# Nanobody design against a bacterial GNAT family acetyltransferase

A phenylalanine on a β-strand, within reach of two nanobody loops at once, is the most distinctive residue of this site on a bacterial GNAT family acetyltransferase. All structures and binding effects here come from computation, with an interface score standing in for experiment.

Target sequence: MHAFDIDKLRQPGVTFWSAWFGEEIAGCGALKRLDAWRGELKSMRVADAFLGRGVGRAMLEHLIAEARKRGMRSLWLETGSSAAFTPALRLYESAGFVRCGPFDGYTDDPFSVFMTREL

Starting nanobody: EVQLVESGGGLVQAGDSLRLSCTASGRTSSRAVTAWFRQAPGKEREFVSVILWVLDTTDYADSVRGRFSISADSAKNTVYLQMNSLKPEDTAVYYCAVPRPRYFVDVFSAEEYAHWGQGTQVTVSS

The predicted pose of the binder on its target:
């Protein structure tokens, strides 16, 4: 029952990638241009069969490289605040992201964590 | 080699519904990502919808969001596109496609898709 994939990814300025290990899908992630200088990471997911195998970091490094190639100066993201998101938060912190306030039309929400890094 | 066959196209009136099917045979692992594209006469092929069924992720072009729904039946190796509230602007040949697996594949870019069906015509009269 896939009720609510409410991330609208197909829109101007959004590129959505799937990551593959051989012929098996391992994960996905998206990069959205917020403006001339800022990008947003969205819809970062790792397939269950590939948890703990470095796919999240590989996708994140890919998106950072793409953002730099596109001339972006900073990256931004929103993720969940529950314990289920602790591995994602640790990954982002290890890659230089720090907590910040809401951005780009987001509102403060106890179920959301916002993070940013300079490129 | 994967082979894809679309079905379910036809001539309908504005407001009607159709369900397209994309049935795959051959190698199966690349079918974890399946997309629908469409091409109207004189226009370039455009993205319609995608499903990443292992990751429980779907998305849609803005022009069809809220009217079209993509789903999969892995037991039948089939992806469906339910098209509701059809408009004359939806008239096109509809293609399903799967990408060539590589480390990173841009899901919305038609250029990333290596295997395409022959297409099924959908015509919506006003």
């Amino acid at each position: 029952m896939h009720a609510f994939d409410i991330d609208k990814l197909r829109q101007p300025g959004v590129t959505f990638w799937s990551a593959w290990f051989g012929e098996e899908i391992a994960g996905c992630g998206a990069l959205k241009r917020l403006d001339a200088w800022r990008g947003e990471l969205k819809s970062m997911r790792v397939a269950d069969a590939f948890l703990g195998r470095g796919v999240g970091r590989a996708m994140l490094e890919h998106l950072i490289a793409e953002a730099r190639k596109r001339g972006m100066r900073s990256l931004w993201l929103e993720t969940g605040s529950s314990a289920a998101f602790t591995p994602a938060l640790r990954l982002y912190e290890s890659a230089g992201f720090v907590r910040c306030g809401p951005f780009d039309g987001y509102t403060d929400d106890p179920f959301s964590v916002f993070m940013t890094r300079e490129l | 080699e994967v082979q894809l066959v679309e079905s379910g196209g036809g001539l309908v009136q504005a407001g009607d519904s159709l369900r397209l099917s994309c049935t795959a045979s051959g190698r199966t692992s690349s079918r974890a990502v399946t997309a629908w594209f469409r091409q109207a006469p004189g226009k370039e092929r455009e993205f319609v919808s995608v499903i990443l069924w292992v990751l429980d992720t779907t998305d849609y072009a803005d022009s069809v969001r809220g009217r079209f729904s993509i789903s999969a039946d892995s037991a039948k190796n089939t992806v469906y596109l339910q098209m509701n509230s059809l408009k004359p602007e939806d008239t096109a040949v509809y293609y399903c496609a799967v990408p060539r697996p590589r480390y990173f594949v841009d899901v919305f870019s038609a250029e990333e898709y290596a295997h395409w069906g022959q297409g099924t015509q959908v015509t919506v009269s006003s």

Numbering runs sequentially along each chain, without an antibody scheme, and mutations always refer to the nanobody. The phenylalanine is target Phe16. Initially, nanobody CDR3 forms backbone hydrogen bonds along its strand at Phe16, Ser18 and Trp20, while CDR2 covers target Phe16, Ile25 and Cys28. Each mutant is made from the running best and compared with it.

Mutant 1. With p.Leu55Phe/p.Val107Tyr, predicted affinity falls sharply. In the starting design, CDR2 Leu55 nestles against target Ile25, Gly27, Cys28 and Ala47, and CDR3 Val107 lies on target Phe16 while pairing with its backbone. The mutant has no reliable pose, so its contacts are unknown. Either aromatic ring could be too large for the space an aliphatic side chain fills.

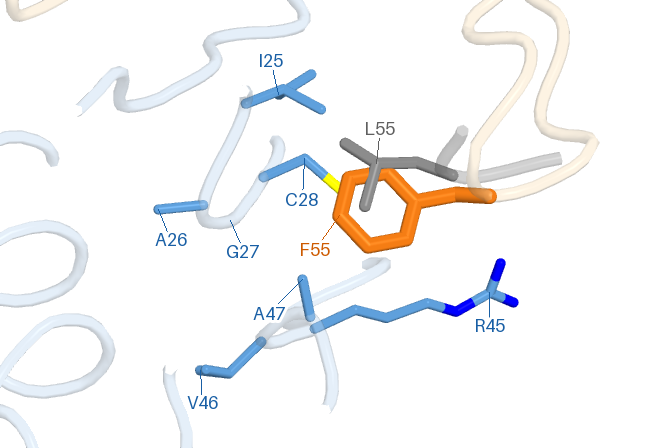
The p.Leu55Phe mutation near target Ile25, Gly27, Cys28 and Ala47, with the old side chain gray, the new one orange and target residues blue. Only one of the repeated predictions is pictured each time, with dashes for its possible hydrogen bonds; the text goes by what most predictions agree on, which may be fewer bonds.

Mutant 2. The combination p.Ser29Gly/p.Val33Lys/p.Leu52Tyr is far inferior by the score and cannot be placed with confidence. CDR1 Ser29 originally hydrogen-bonds to the backbone of target Glu23, CDR1 Val33 touches target Trp20, and CDR2 Leu52 rests on target Phe16, Ile25 and Cys28. Losing a hydroxyl, putting charge on a nonpolar surface and adding bulk are all plausible costs, but they cannot be separated.

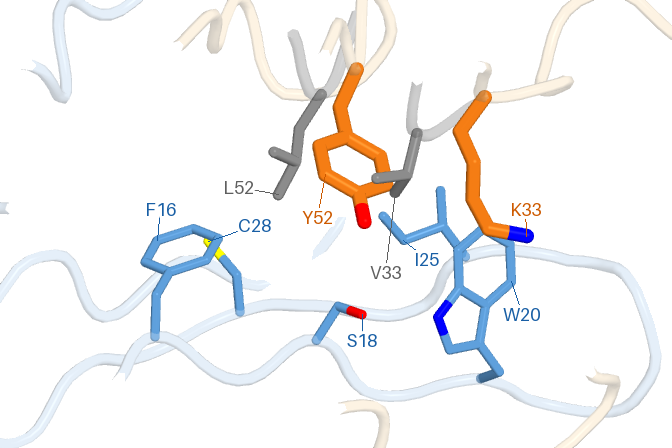
The p.Leu52Tyr and p.Val33Lys mutations with target Phe16, Trp20, Ile25 and Cys28.

Mutant 3. On its own, p.Phe104Gln is expected to reduce affinity greatly. CDR3 Phe104 spans target Ala19 and the helix residues Ala58, Met59 and His62, and the glutamine version yields no dependable complex. This largely nonpolar patch probably needs a flat hydrophobic ring, which a flexible amide cannot replace.

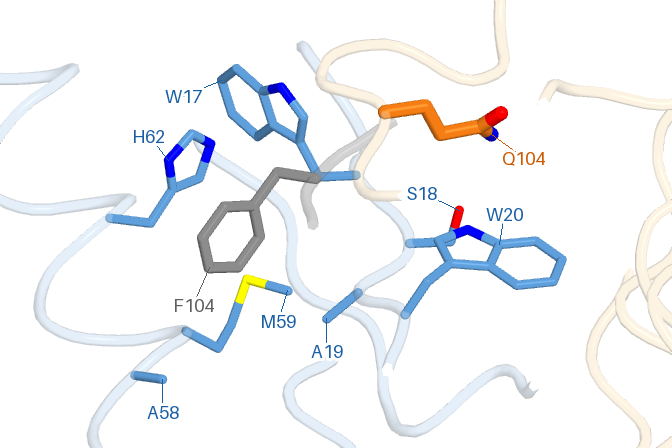
The p.Phe104Gln mutant laid onto the earlier design's pose, near target Ala19, Ala58, Met59 and His62.

Mutant 4. Predicted affinity drops steeply with p.Thr57Trp. The small CDR2 threonine touches target Phe16 and hydrogen-bonds to target Arg45. With tryptophan the binding mode becomes uncertain, perhaps because an indole cannot fit between those residues.

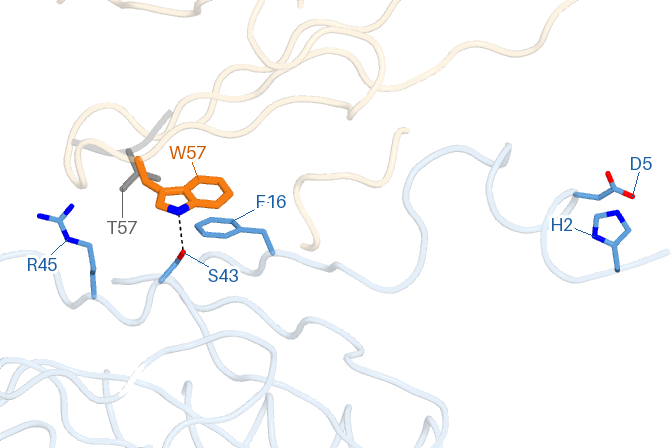
The p.Thr57Trp mutation beside target Phe16 and Arg45.

Mutant 5. The score rates p.Thr57Ile/p.Tyr103Leu/p.Phe104Ala far inferior, and no convincing pose emerges. Isoleucine lacks the hydroxyl that Thr57 offers target Arg45, and alanine removes the ring lying against the target helix. CDR3 Tyr103 bonds to target Trp20 through its backbone, which leucine could in principle still do. Mutant 3 makes position 104 the leading suspect, though it is not isolated here.

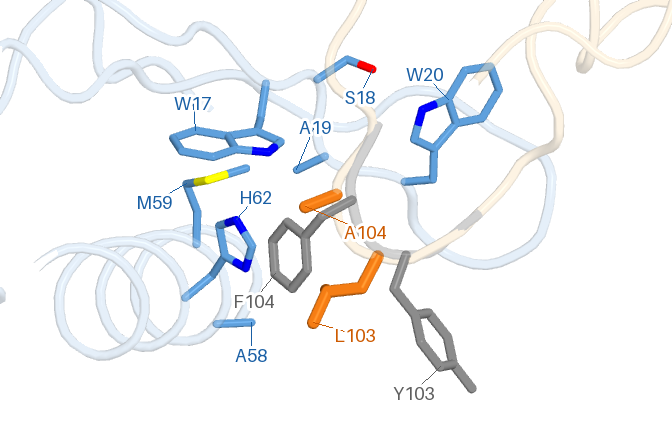
The p.Phe104Ala and p.Tyr103Leu mutations with target Ala19, Trp20, Met59 and His62.

Mutant 6. For p.Val105Trp/p.Asp106Leu, the expected loss of affinity is large. In CDR3, Val105 pairs with the backbone of target Ser18 and leans on target Trp20, while Asp106 lies against target Trp17. The new arrangement is unresolved. Valine suits an extended strand, and a tryptophan here may crowd the target's own indole, although the leucine could also contribute.

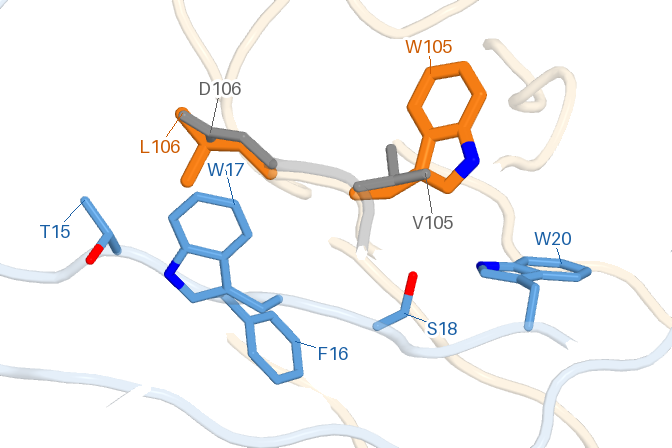
The p.Val105Trp and p.Asp106Leu mutations along target Trp17, Ser18 and Trp20.

Mutant 7. The single mutation p.Val105Tyr is far inferior by the score. No trustworthy model shows whether the backbone bond to target Ser18 or the contact with target Trp20 survives. One aromatic substitution at 105 is thus enough to undo the prediction, supporting the idea that room there is limited.

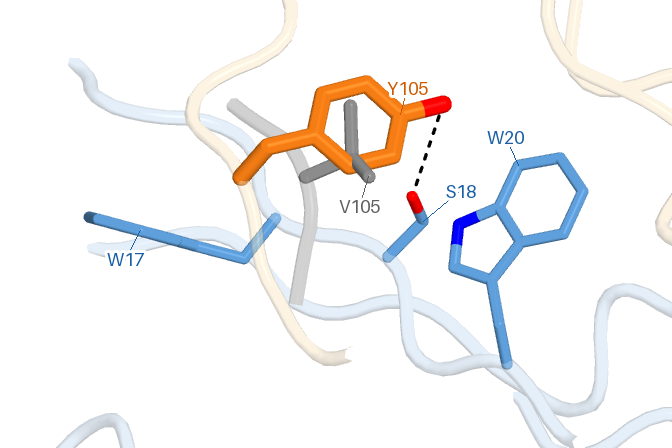
The p.Val105Tyr mutation next to target Ser18 and Trp20.

Mutant 8. When p.Val107Tyr is tested alone, predicted affinity falls a long way and the pose is again doubtful. Valine both touches target Phe16 and pairs with its backbone, and a long phenolic side chain probably prevents so close an approach. This mutation suffices to explain mutant 1, leaving the effect of p.Leu55Phe unknown.

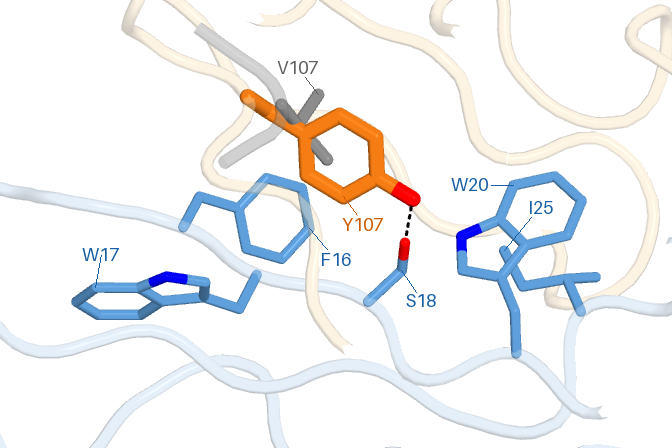
The p.Val107Tyr mutation near target Phe16, Ser18 and Ile25.

Mutant 9. Together, p.Pro101Met/p.Tyr103Trp are expected to reduce affinity severely. CDR3 Pro101 sits against target Trp20 and Glu23, just ahead of the backbone bond from Tyr103 to target Trp20. The mutant cannot be positioned reliably. Giving up proline's rigidity may loosen the loop, or the larger ring at 103 may interfere.

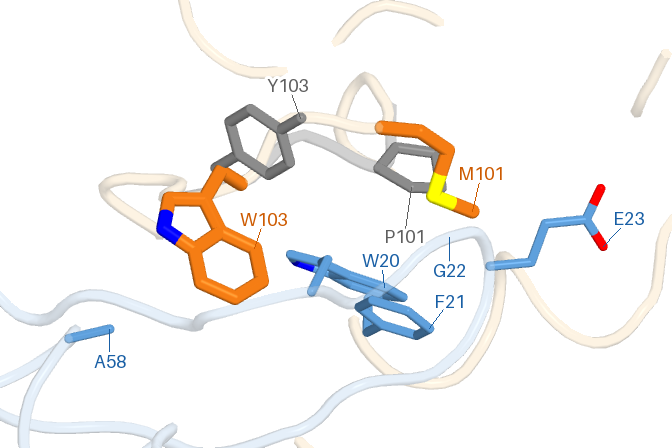
The p.Tyr103Trp and p.Pro101Met mutations around target Trp20, Gly22 and Glu23.

Mutant 10. By the score, p.Arg27Asn/p.Phe104Asn/p.Val105Phe is far inferior, with no credible complex. CDR1 Arg27 only grazes target Glu23 to begin with. The other mutations put an amide opposite the target helix and a ring beside target Trp20, echoing mutants 3 and 7, so either might account for the result.

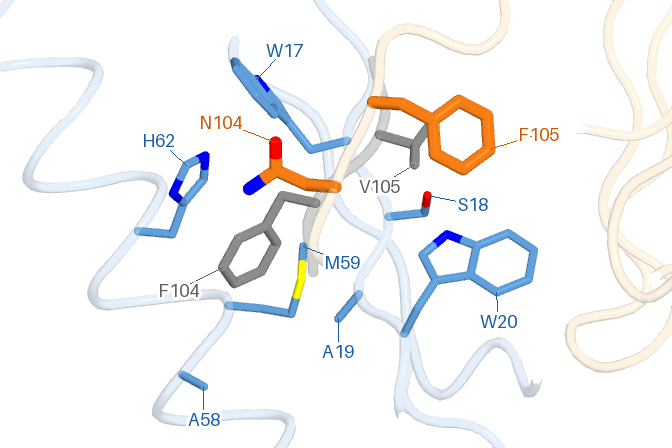
The p.Phe104Asn and p.Val105Phe mutations with target Ser18, Trp20, Met59 and His62.

Mutant 11. Predicted affinity is essentially unchanged by p.Asp56Trp/p.Phe108Ile. CDR2 position 56 stays marginal, brushing target Arg45 instead of target His2. In CDR3, Phe108 covers target Leu9, Arg10 and Phe16, whereas isoleucine reaches target Thr15 and Phe16.

Nanobody Val50, Asp59 and Asp106 gain contacts with target Phe16. Meanwhile nanobody Phe47 leaves target Arg10, and nanobody Ser29 and Asp59 lose hydrogen bonds to target Glu23 and Leu9, respectively. Gains and losses appear to cancel, and the starting design remains the running best.

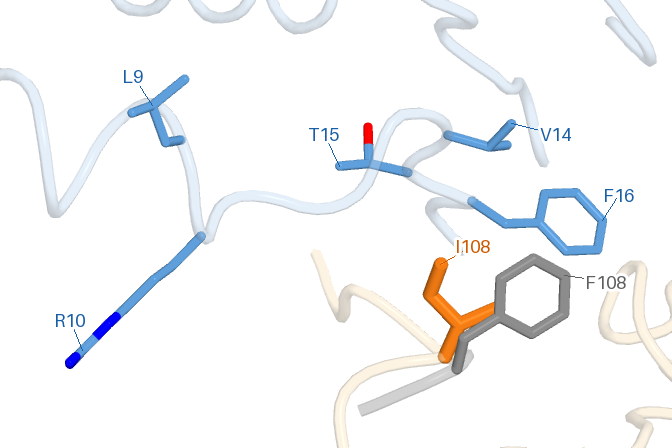
The p.Phe108Ile mutation among target Leu9, Arg10, Thr15 and Phe16.

Mutant 12. The pair p.Leu52Met/p.Pro101Ser is inferior by the score. Methionine keeps leucine's contacts with target Phe16, Ile25 and Cys28 and adds target Ser18. Serine gives up proline's contact with target Trp20 and only skims target Gly22 and Glu23. Hydrogen bonds also disappear from nanobody Ser29 to target Glu23 and from nanobody Asp59 to target Leu9 and Arg10. Losing proline is the likelier cause, as in one reading of mutant 9, but neither mutation is tested alone.

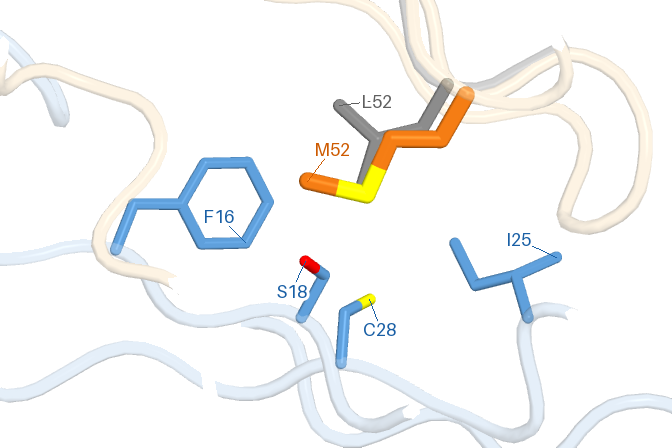
The p.Leu52Met mutation with target Phe16, Ser18, Ile25 and Cys28.

Mutant 13. Predicted affinity rises with p.Thr58Val, which becomes the running best. CDR2 Thr58 hardly reaches target Asp5, while valine settles against target Ala3 and Asp5. Swapping a hydroxyl for a methyl group seems to improve packing on the target's N-terminal loop in this setting. The gain comes even though nanobody Ser29 loses its hydrogen bond to target Glu23 and framework Asp62 loses its salt bridge to target Lys8.

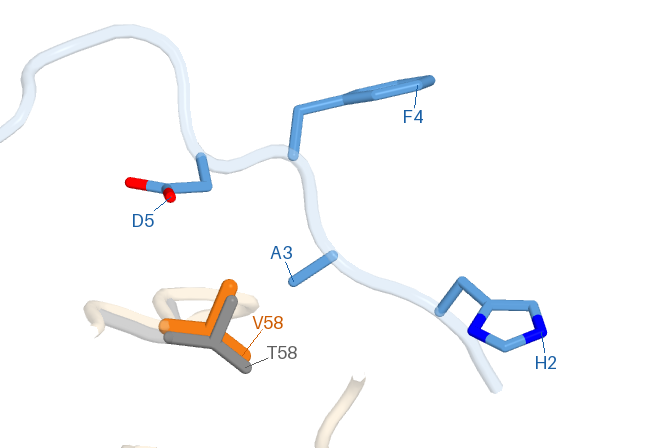
The p.Thr58Val mutation beside target Ala3, Phe4 and Asp5.

Mutant 14. Introducing p.Leu52Asp/p.Leu55Ser/p.Phe104Tyr is expected to reduce affinity drastically, and leaves the pose undetermined. Both leucines cover the nonpolar surface around target Ile25 and Cys28, where a carboxylate and a small hydroxyl are probably poor substitutes. Tyrosine retains the ring facing the target helix, and the effect of its added hydroxyl cannot be judged in this company.

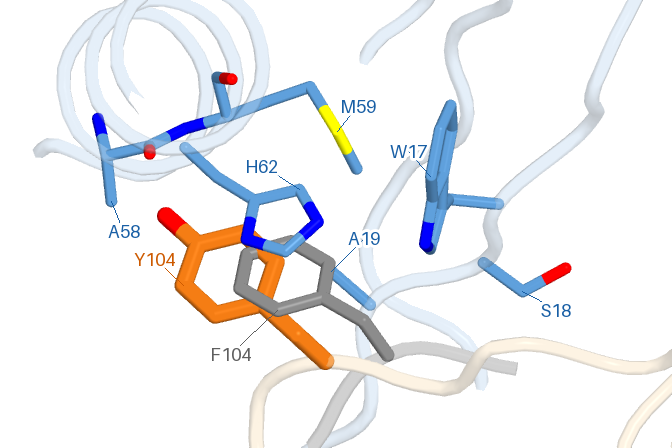
The p.Phe104Tyr mutation near target Ala19, Ala58, Met59 and His62.

Mutant 15. The score finds p.Asp56Arg/p.Thr57Val superior, and both mutations join Val58 in the running best. Asp56 has only glancing contact with target Ala3 and Phe4. Arg56 pairs backbone to backbone with target Phe4, and its backbone, like that of nanobody Leu55, now bonds to target Arg45. Val57 keeps threonine's contact with target Phe16 and also lies against target Arg45.

Valine is close to threonine in size, which may explain why it fits where tryptophan does not. The new hydrogen bonds use the nanobody's main chain, suggesting a better seated CDR2 more than a charge effect, and neither mutation can take sole credit. The gain comes despite framework Arg65 lying near the like-charged target Lys8.

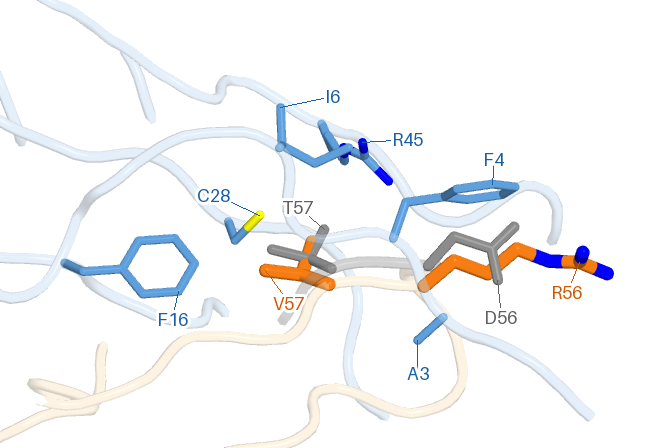
The p.Thr57Val and p.Asp56Arg mutations with target Ala3, Phe4, Phe16 and Arg45.

Mutant 16. The triple p.Val58Thr/p.Tyr103Glu/p.Asp106Arg is expected to enhance affinity and becomes the running best. Val58, by now paired with the backbone of target Phe4, also touches target Ala3 and Asp5. The restored threonine rests on target Phe4 and hydrogen-bonds twice to the backbone of target Asp5. Its hydroxyl may be more useful with the altered CDR2 than it is before mutant 13.

Glu103 preserves the backbone bond to target Trp20. Asp106 is only loosely in contact at this stage, whereas the longer Arg106 lies along target Thr15 and Trp17, a plausible fit for arginine beside an indole. Nanobody Trp53 loses contact with target Met1. Individual contributions remain unresolved.

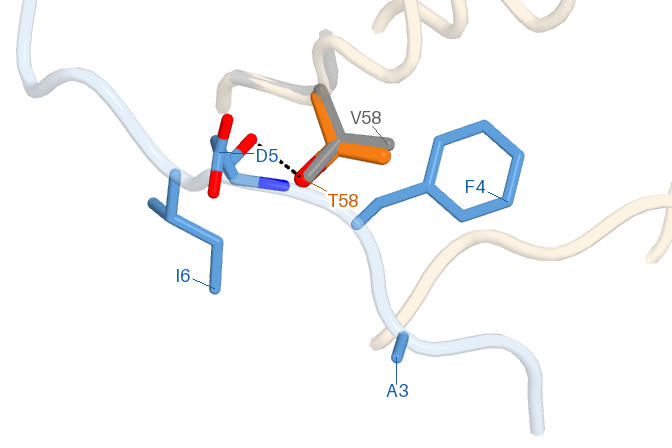
The p.Val58Thr mutation against target Ala3, Phe4, Asp5 and Ile6.

Mutant 16 is the best design overall, far superior to the start by the score and with a confidently predicted interface. It carries p.Asp56Arg/p.Thr57Val/p.Tyr103Glu/p.Asp106Arg, with position 58 back at threonine.

Final nanobody: EVQLVESGGGLVQAGDSLRLSCTASGRTSSRAVTAWFRQAPGKEREFVSVILWVLRVTDYADSVRGRFSISADSAKNTVYLQMNSLKPEDTAVYYCAVPRPREFVRVFSAEEYAHWGQGTQVTVSS

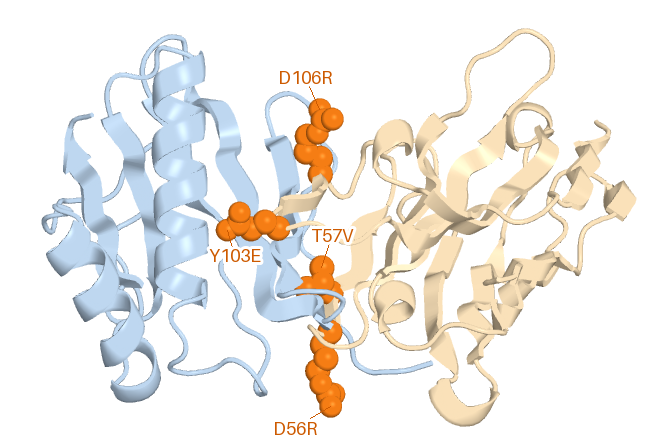
The whole final complex, with the target pale blue, the nanobody pale orange and side chains that differ from the start as orange spheres.

The predictions favor a binder whose CDR3 pairs with the backbone of target Phe16, Ser18 and Trp20, using compact valines at 105 and 107 and a phenylalanine at 104 against the target helix. With less direct evidence, they favor Pro101 against target Trp20 and nonpolar residues at 52 and 55 over the target strands. In CDR2, Arg56 and Val57 together suit the area around target Phe4, Phe16 and Arg45, with valine or threonine at 58 depending on its neighbors. Nanobody positions 56, 103 and 106 accept charge, and isoleucine at 108 is tolerated alongside Trp56.

The clearest things to avoid are tryptophan at 57, tyrosine at 105 or 107, and glutamine at 104, each of which alone causes a large fall in predicted affinity.